# Side-chain swaps in a nanobody against a Calditrichota acylphosphatase

The target was an acylphosphatase from Calditrichota, possibly a single domain of the protein.

Target sequence: MKKTLKIIVKGRVQGVGYRWFARQAARELGLTGYVRNLPDGNVEVLAQGEEAVLNQFIQELNRGPGFAYVVDMDIEELDIPSDKYRSFEIAF

The binder was a 115-residue nanobody, starting from: EVQLVESGGGLVQAGESLRLSCAASGSIAGAPMLGWYRQPPGKQREGVAAIKSDGRTVYAESVKGRFAISKANAKNTVYLQMNSLRPEDTAVYYCKVILSIRSYWGQGTQVTVSS

Predicted starting complex, target first:
Amino acid sequence: MKKTLKIIVKGRVQGVGYRWFARQAARELGLTGYVRNLPDGNVEVLAQGEEAVLNQFIQELNRGPGFAYVVDMDIEELDIPSDKYRSFEIAF
Amino acid sequence: EVQLVESGGGLVQAGESLRLSCAASGSIAGAPMLGWYRQPPGKQREGVAAIKSDGRTVYAESVKGRFAISKANAKNTVYLQMNSLRPEDTAVYYCKVILSIRSYWGQGTQVTVSS
Repeated sequence: MKKTLKIIVKGRVQGVGYRWFARQAARELGLTGYVRNLPDGNVEVLAQGEEAVLNQFIQELNRGPGFAYVVDMDIEELDIPSDKYRSFEIAF
Repeated sequence: EVQLVESGGGLVQAGESLRLSCAASGSIAGAPMLGWYRQPPGKQREGVAAIKSDGRTVYAESVKGRFAISKANAKNTVYLQMNSLRPEDTAVYYCKVILSIRSYWGQGTQVTVSS
């Protein structure tokens, strides 16, 4: 069963290629949703997919690209239709 | 579901050390992130230290060189060694584990550092 997660990634995660990294990882895993920068310096990720695949994605998000420094992630499951997003894009 | 119980807090004088423990009711092996967070009096909760599934550690700038996070998978326990404590380290310290796609929090342990 597909799930929808909202993930707030905290740390040095803006200006380091994080959104591009997240988009590539999500697309390789077949996930849909978006990633965007937040005004507070964090990154918001919304991802839809199977729980096992989302777990893999969380591992990648926590690793990040080489210049990122992820210190925390807040994860919230949302009750959103699993077909709301058809791709995974950088949003603004 | 996983339950987390912190221990090892207390009252100490500046310059002293404490070791916090966080015992999990289930396996923490493979968890994407295990971490310690703190809420100082009247302030928002903030990240202190985390250890990732590949063993990399991250620290808040204010604690680098003084605090060390570790884990013992066989004991399902996460530790925070806190050295050279300062009054500004006074806070309730919380353990957090990300396991699969969910976060779990402990109830917290008080650390008070007097000058």

The site on the target joined a helical face, from Glu51 to Arg63, with strand residues Lys3, Leu5 and Tyr69 through Ile75. Numbering is sequential along each chain and follows no antibody scheme. All structures were modeled, and every binding outcome was predicted from an interface score, not measured.

## Step 1: Met33Thr

In the binder's CDR1, Met33 lay against target Asn62, Val70, Val71 and Asp72. Swapping it for threonine reduced predicted binding. Thr33 and binder Lys52 each gained a hydrogen bond to target Asn62, but these apparently could not replace methionine's reach across the strand.

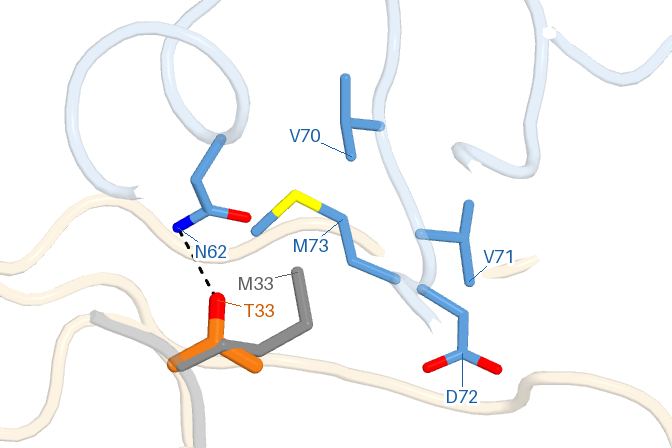
Met33Thr, with the old side chain gray, the new one orange, and target Asn62 and Val70 to Met73 blue. The close-ups each come from a single predicted structure, whose polar contacts are dashed; the description keeps to bonds found in a majority of the models.

## Step 2: Lys52Leu and Ser53Asn

In CDR2, Lys52 hydrogen-bonded to the backbone of target Asn62 and Val70, and Ser53 to target Gln59. The pair ranked lower. Asn53 bonded to the Gln59 backbone, while Leu52 only grazed the lysine's former partners. Losing the amine that bridged helix and strand was the likely cost, though that swap was never tested alone.

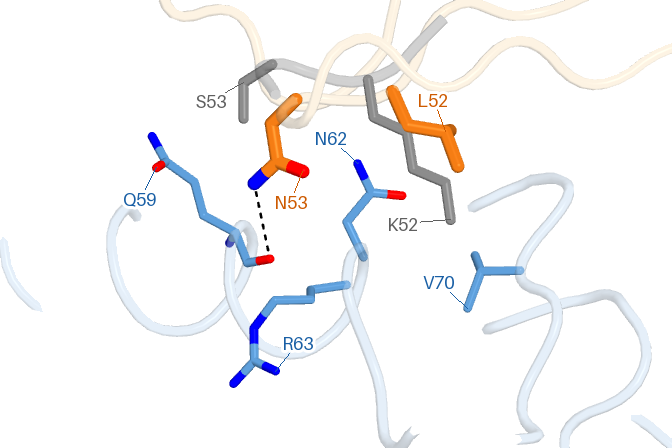
Lys52Leu and Ser53Asn beside target Gln59, Asn62, Arg63 and Val70.

## Step 3: Ser53Asn and Ser100Leu

Binder Ser53 bonded to target Gln59, while Ser100 in CDR3 only brushed target Glu51, Asn55 and Ile58. Predicted binding was essentially unchanged, and neither swap was kept. Asparagine preserved the Gln59 bond, and leucine found no new packing to exploit its larger surface.

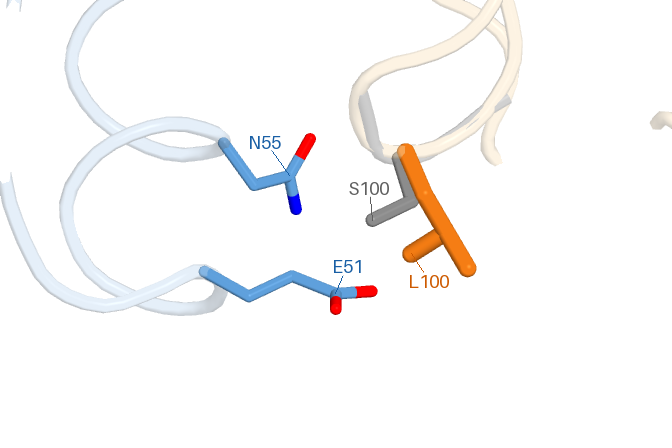
Ser100Leu near target Glu51 and Asn55.

## Step 4: Ser103Val

Ser103 in CDR3 made only glancing contact with target Met73 and Ile75. Valine improved predicted binding, and this variant replaced the start as the working design. Val103 packed against Ile75, probably because its branched hydrocarbon suited that nonpolar side chain better than a hydroxyl did.

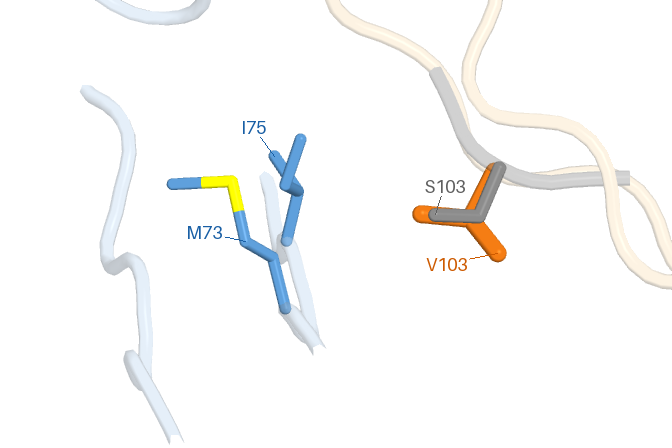
Ser103Val beside target Met73 and Ile75.

## Step 5: Arg102Lys

Arg102 in CDR3 formed a salt bridge with target Glu51 but also sat near the positive charge of target Lys3. The lysine variant ranked about level and was set aside. Lys102 held no steady contact with the target, so the lost attraction and relieved repulsion may have roughly cancelled.

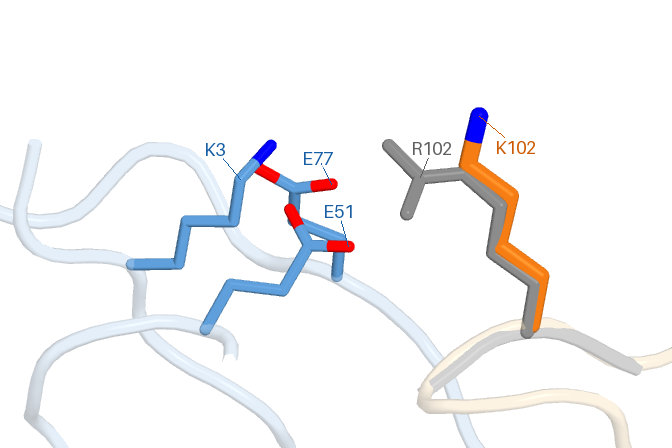
Arg102Lys with target Lys3, Glu51 and Glu77.

## Step 6: Lys96Arg and Ile101Leu

In CDR3, Lys96 formed salt bridges with target Asp72 and Asp74 and bonded to the Met73 backbone. Binder Ile101 nestled among target Lys3, Leu5, Glu51, Leu54, Asn55 and Ile58. Together the swaps were inferior by the score. Arginine kept lysine's partners, but leucine lost Ile58, and binder Ile98 came away from target Ile75. Looser packing was a plausible cause, although neither swap could be blamed separately.

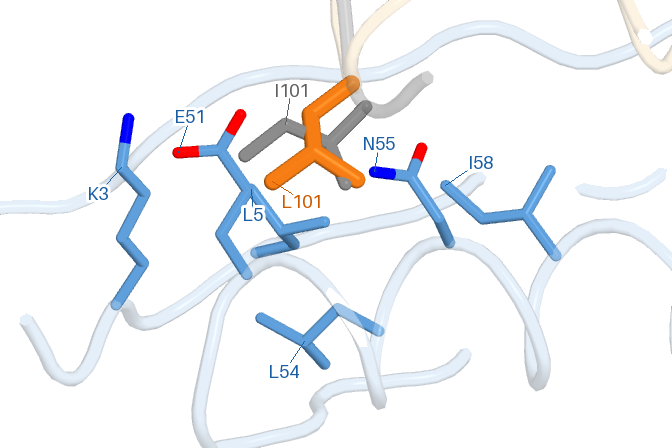
Ile101Leu among target Lys3, Leu5, Glu51, Leu54, Asn55 and Ile58.

## Step 7: Met33Ala and Ser100Thr

In the working design, Met33 touched target Asn62, Val71 and Asp72, while Ser100 skimmed the target helix. Predicted binding was sharply reduced. Ala33 scarcely reached Asn62, Thr100 remained peripheral, and binder Ser53 lost its bond to target Gln59. Read alongside step 1, this pointed to the missing methionine, without excluding a cost from Thr100.

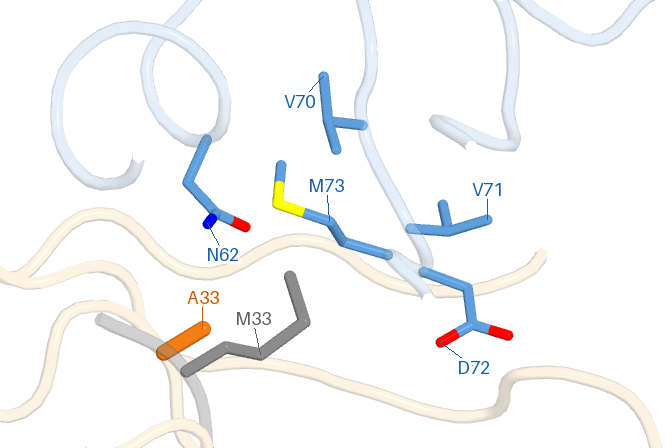
Met33Ala opposite target Asn62 and Val70 to Met73.

## Step 8: Val58Phe

Val58 in CDR2 rested on target Tyr69 and Val71. Phenylalanine made no appreciable difference to the ranking, so valine stayed. The ring met the same two residues. Elsewhere, binder Pro32 gained contact with target Asn62 while binder Ser53 and Arg56 lost hydrogen bonds, suggesting an even trade.

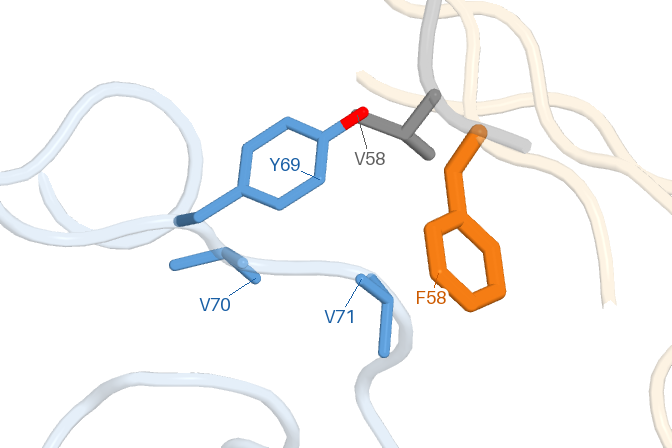
Val58Phe against target Tyr69, Val70 and Val71.

## Step 9: Lys96Asp

This swap reversed the charge of binder Lys96, the partner of target Asp72, Asp74 and the Met73 backbone. The variant ranked far lower. It could not be placed reliably on the target, so its contacts were unknown. Repulsion from putting a carboxylate beside two others was the likely explanation.

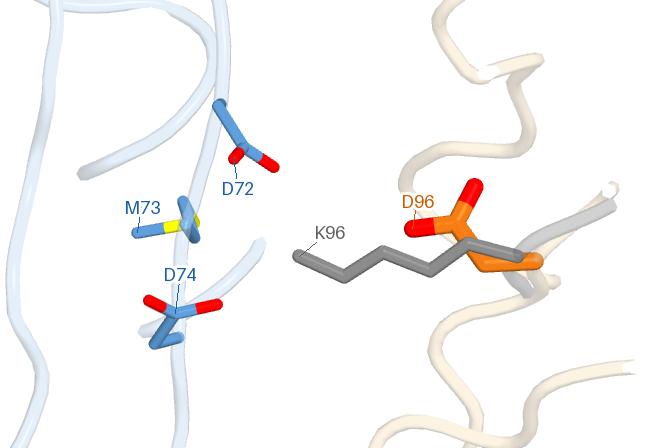
Lys96Asp, laid onto the earlier design's pose, with target Asp72, Met73 and Asp74.

## Step 10: Arg56Ile

Arg56 in CDR2 leaned on target Arg63 and hydrogen-bonded to its backbone. With isoleucine, predicted binding was about the same, and the swap was not adopted. Ile56 had no lasting target contact, which implied that arginine's interactions there brought little net benefit.

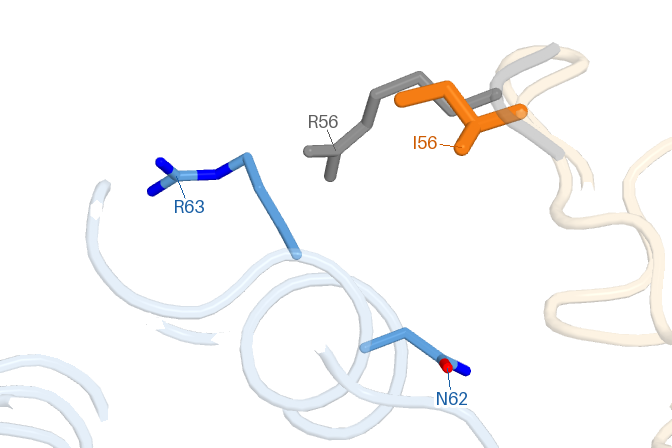
Arg56Ile near target Asn62 and Arg63.

## Step 11: Ser53Tyr and Val103Phe

Aromatic rings replaced binder Ser53, which bonded to target Gln59, and binder Val103, which touched target Ile75. The result was markedly inferior by the score. Tyr53 lay against Gln59 without a hydrogen bond, and the backbone of binder Gly30 also lost its bond to that residue. Phe103 contacted target Asp74 and Ile75. The lost bonds or excess bulk at either position could have been responsible.

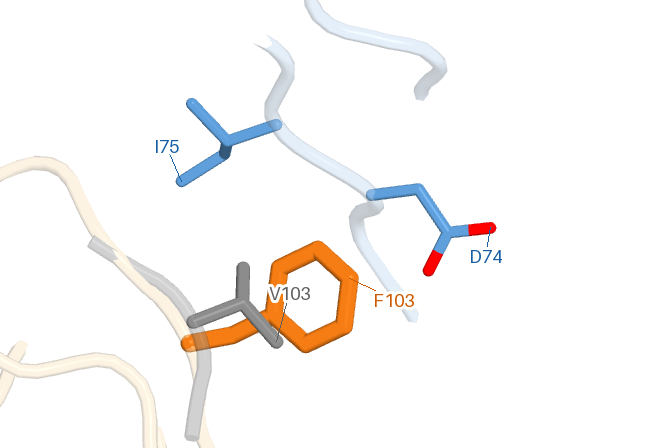
Val103Phe beside target Asp74 and Ile75.

## Step 12: Val58Pro and Arg102Tyr

Binder Val58 sat on target Tyr69 and Val71, and binder Arg102 paired with target Glu51 close to target Lys3. The double swap ranked higher, and both changes entered the working design. Pro58 kept valine's partners, Tyr102 packed against and hydrogen-bonded to Glu51, and binder Pro32 gained a backbone bond to target Asn62. Tyrosine may have held Glu51 without repelling Lys3, and proline may have stiffened CDR2, but their contributions were not separated.

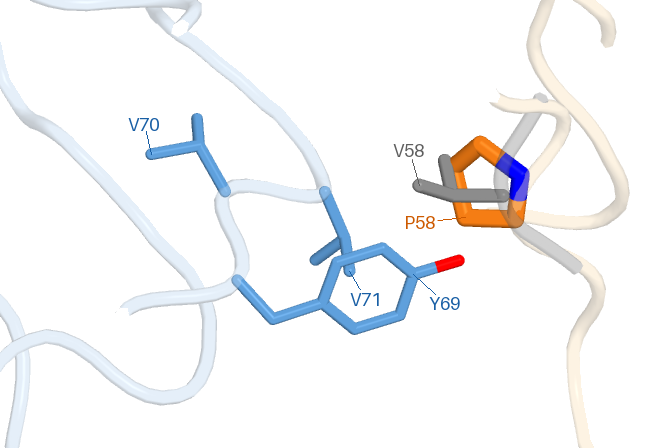
Val58Pro against target Tyr69, Val70 and Val71.

## Step 13: Ile98Gln

Ile98 in CDR3 covered target Met73 and Ile75. Glutamine greatly reduced predicted binding. It retained only the Ile75 contact, and the backbone bond from binder Pro32 to target Asn62 disappeared. A polar amide probably paid to shed water on this hydrophobic patch without gaining a hydrogen bond in return.

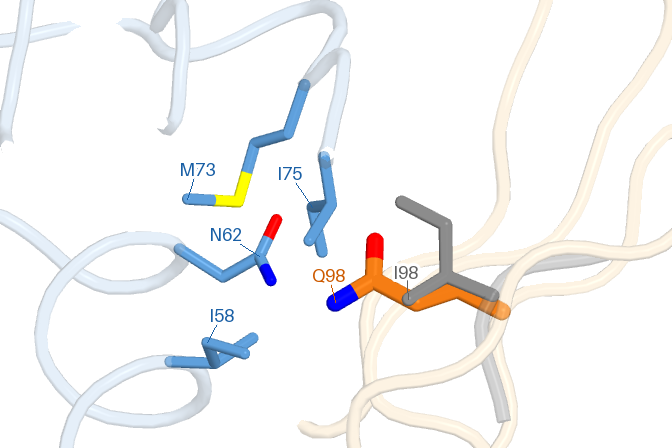
Ile98Gln with target Ile58, Asn62, Met73 and Ile75.

## Step 14: Pro32Val

Pro32 in CDR1 touched target Ile58 and Gln59, and its backbone bonded to target Asn62. Valine proved superior by the score and was carried forward. It kept those interactions and added packing against Asn62, suggesting that its branched side chain fitted the helix surface more fully.

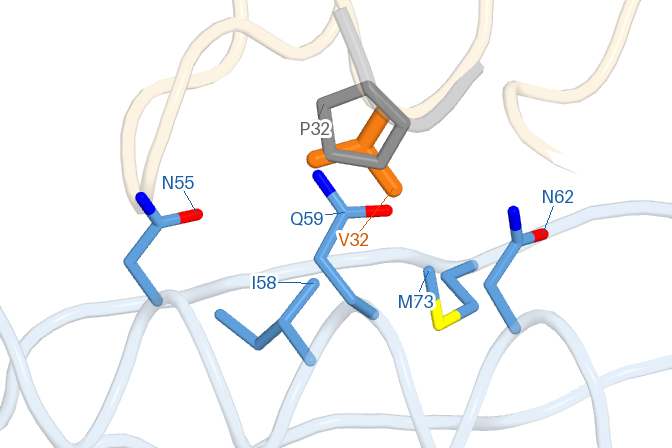
Pro32Val facing target Asn55, Ile58, Gln59, Asn62 and Met73.

## Step 15: Val32Ala

Binder Val32, now in contact with target Ile58, Gln59 and Asn62, was trimmed to alanine. Predicted binding was reduced, so valine remained. The backbone bond survived, but all three packing contacts vanished, as did a bond from binder Ser53 to Asn62. A lone methyl group seemed too small for this surface.

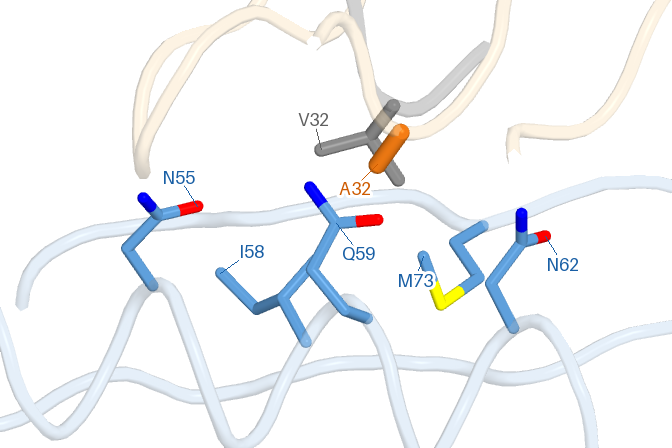
Val32Ala facing target Asn55, Ile58, Gln59, Asn62 and Met73.

## Step 16: Ile101Pro

Binder Ile101 spanned target Lys3 and Leu5 on the strand and Glu51, Leu54, Asn55 and Ile58 on the helix. The proline variant ranked lower. Pro101 reached only Leu5 and Glu51, and binder Tyr102 lost its hold on Glu51. New hydrogen bonds from binder Ser100 to target Asn55 apparently could not offset the poorer fit.

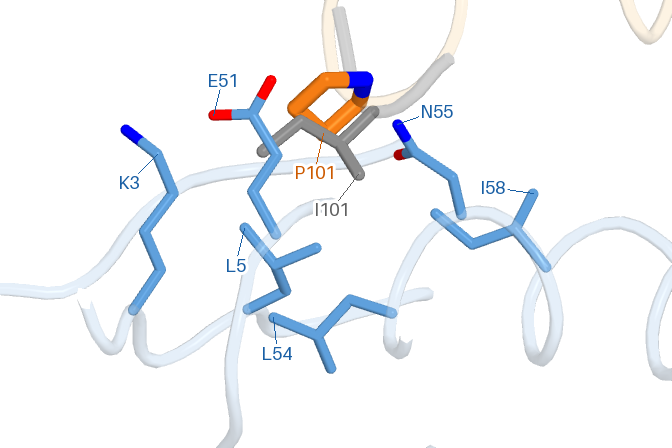
Ile101Pro among target Lys3, Leu5, Glu51, Leu54, Asn55 and Ile58.

## The final design: Pro32Val, Val58Pro, Arg102Tyr and Ser103Val

The best design overall was the one reached in step 14. It ranked far higher than the start, and its interface was predicted with confidence.

Final sequence: EVQLVESGGGLVQAGESLRLSCAASGSIAGAVMLGWYRQPPGKQREGVAAIKSDGRTPYAESVKGRFAISKANAKNTVYLQMNSLRPEDTAVYYCKVILSIYVYWGQGTQVTVSS

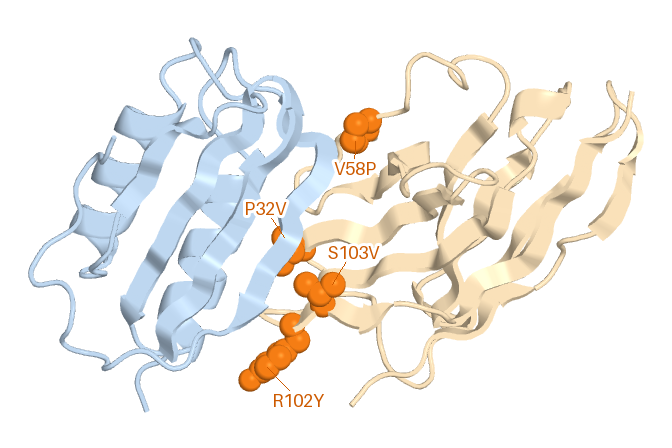
The final complex, with the target pale blue, the binder pale orange and the side chains that differ from the start as orange spheres.

## What this target wants from a binder

The predictions favored well-fitted nonpolar side chains. Binder Val32 lay on the target helix, Met33 reached target Val71 and Asp72, and binder Ile101 sat between helix and strand. Binder Ile98 and Val103 shared the patch formed by target Met73 and Ile75.

Among polar contacts, they favored a positive charge at binder position 96, facing target Asp72 and Asp74. Paired swaps gave more tentative support to binder Lys52 for bonding to the target backbone, a small hydrogen-bonding residue at 53 for target Gln59, and Tyr102, which arrived with Pro58, for target Glu51. Binder positions 56, 58 and 100 appeared more tolerant.

The predictions argued against shortening binder residues 32 or 33, placing an acid at 96, making 98 polar, putting proline at 101, or adding aromatic rings at 53 and 103 together. Where a swap traded close packing for new hydrogen bonds, as at 33 and 101, they favored the packing.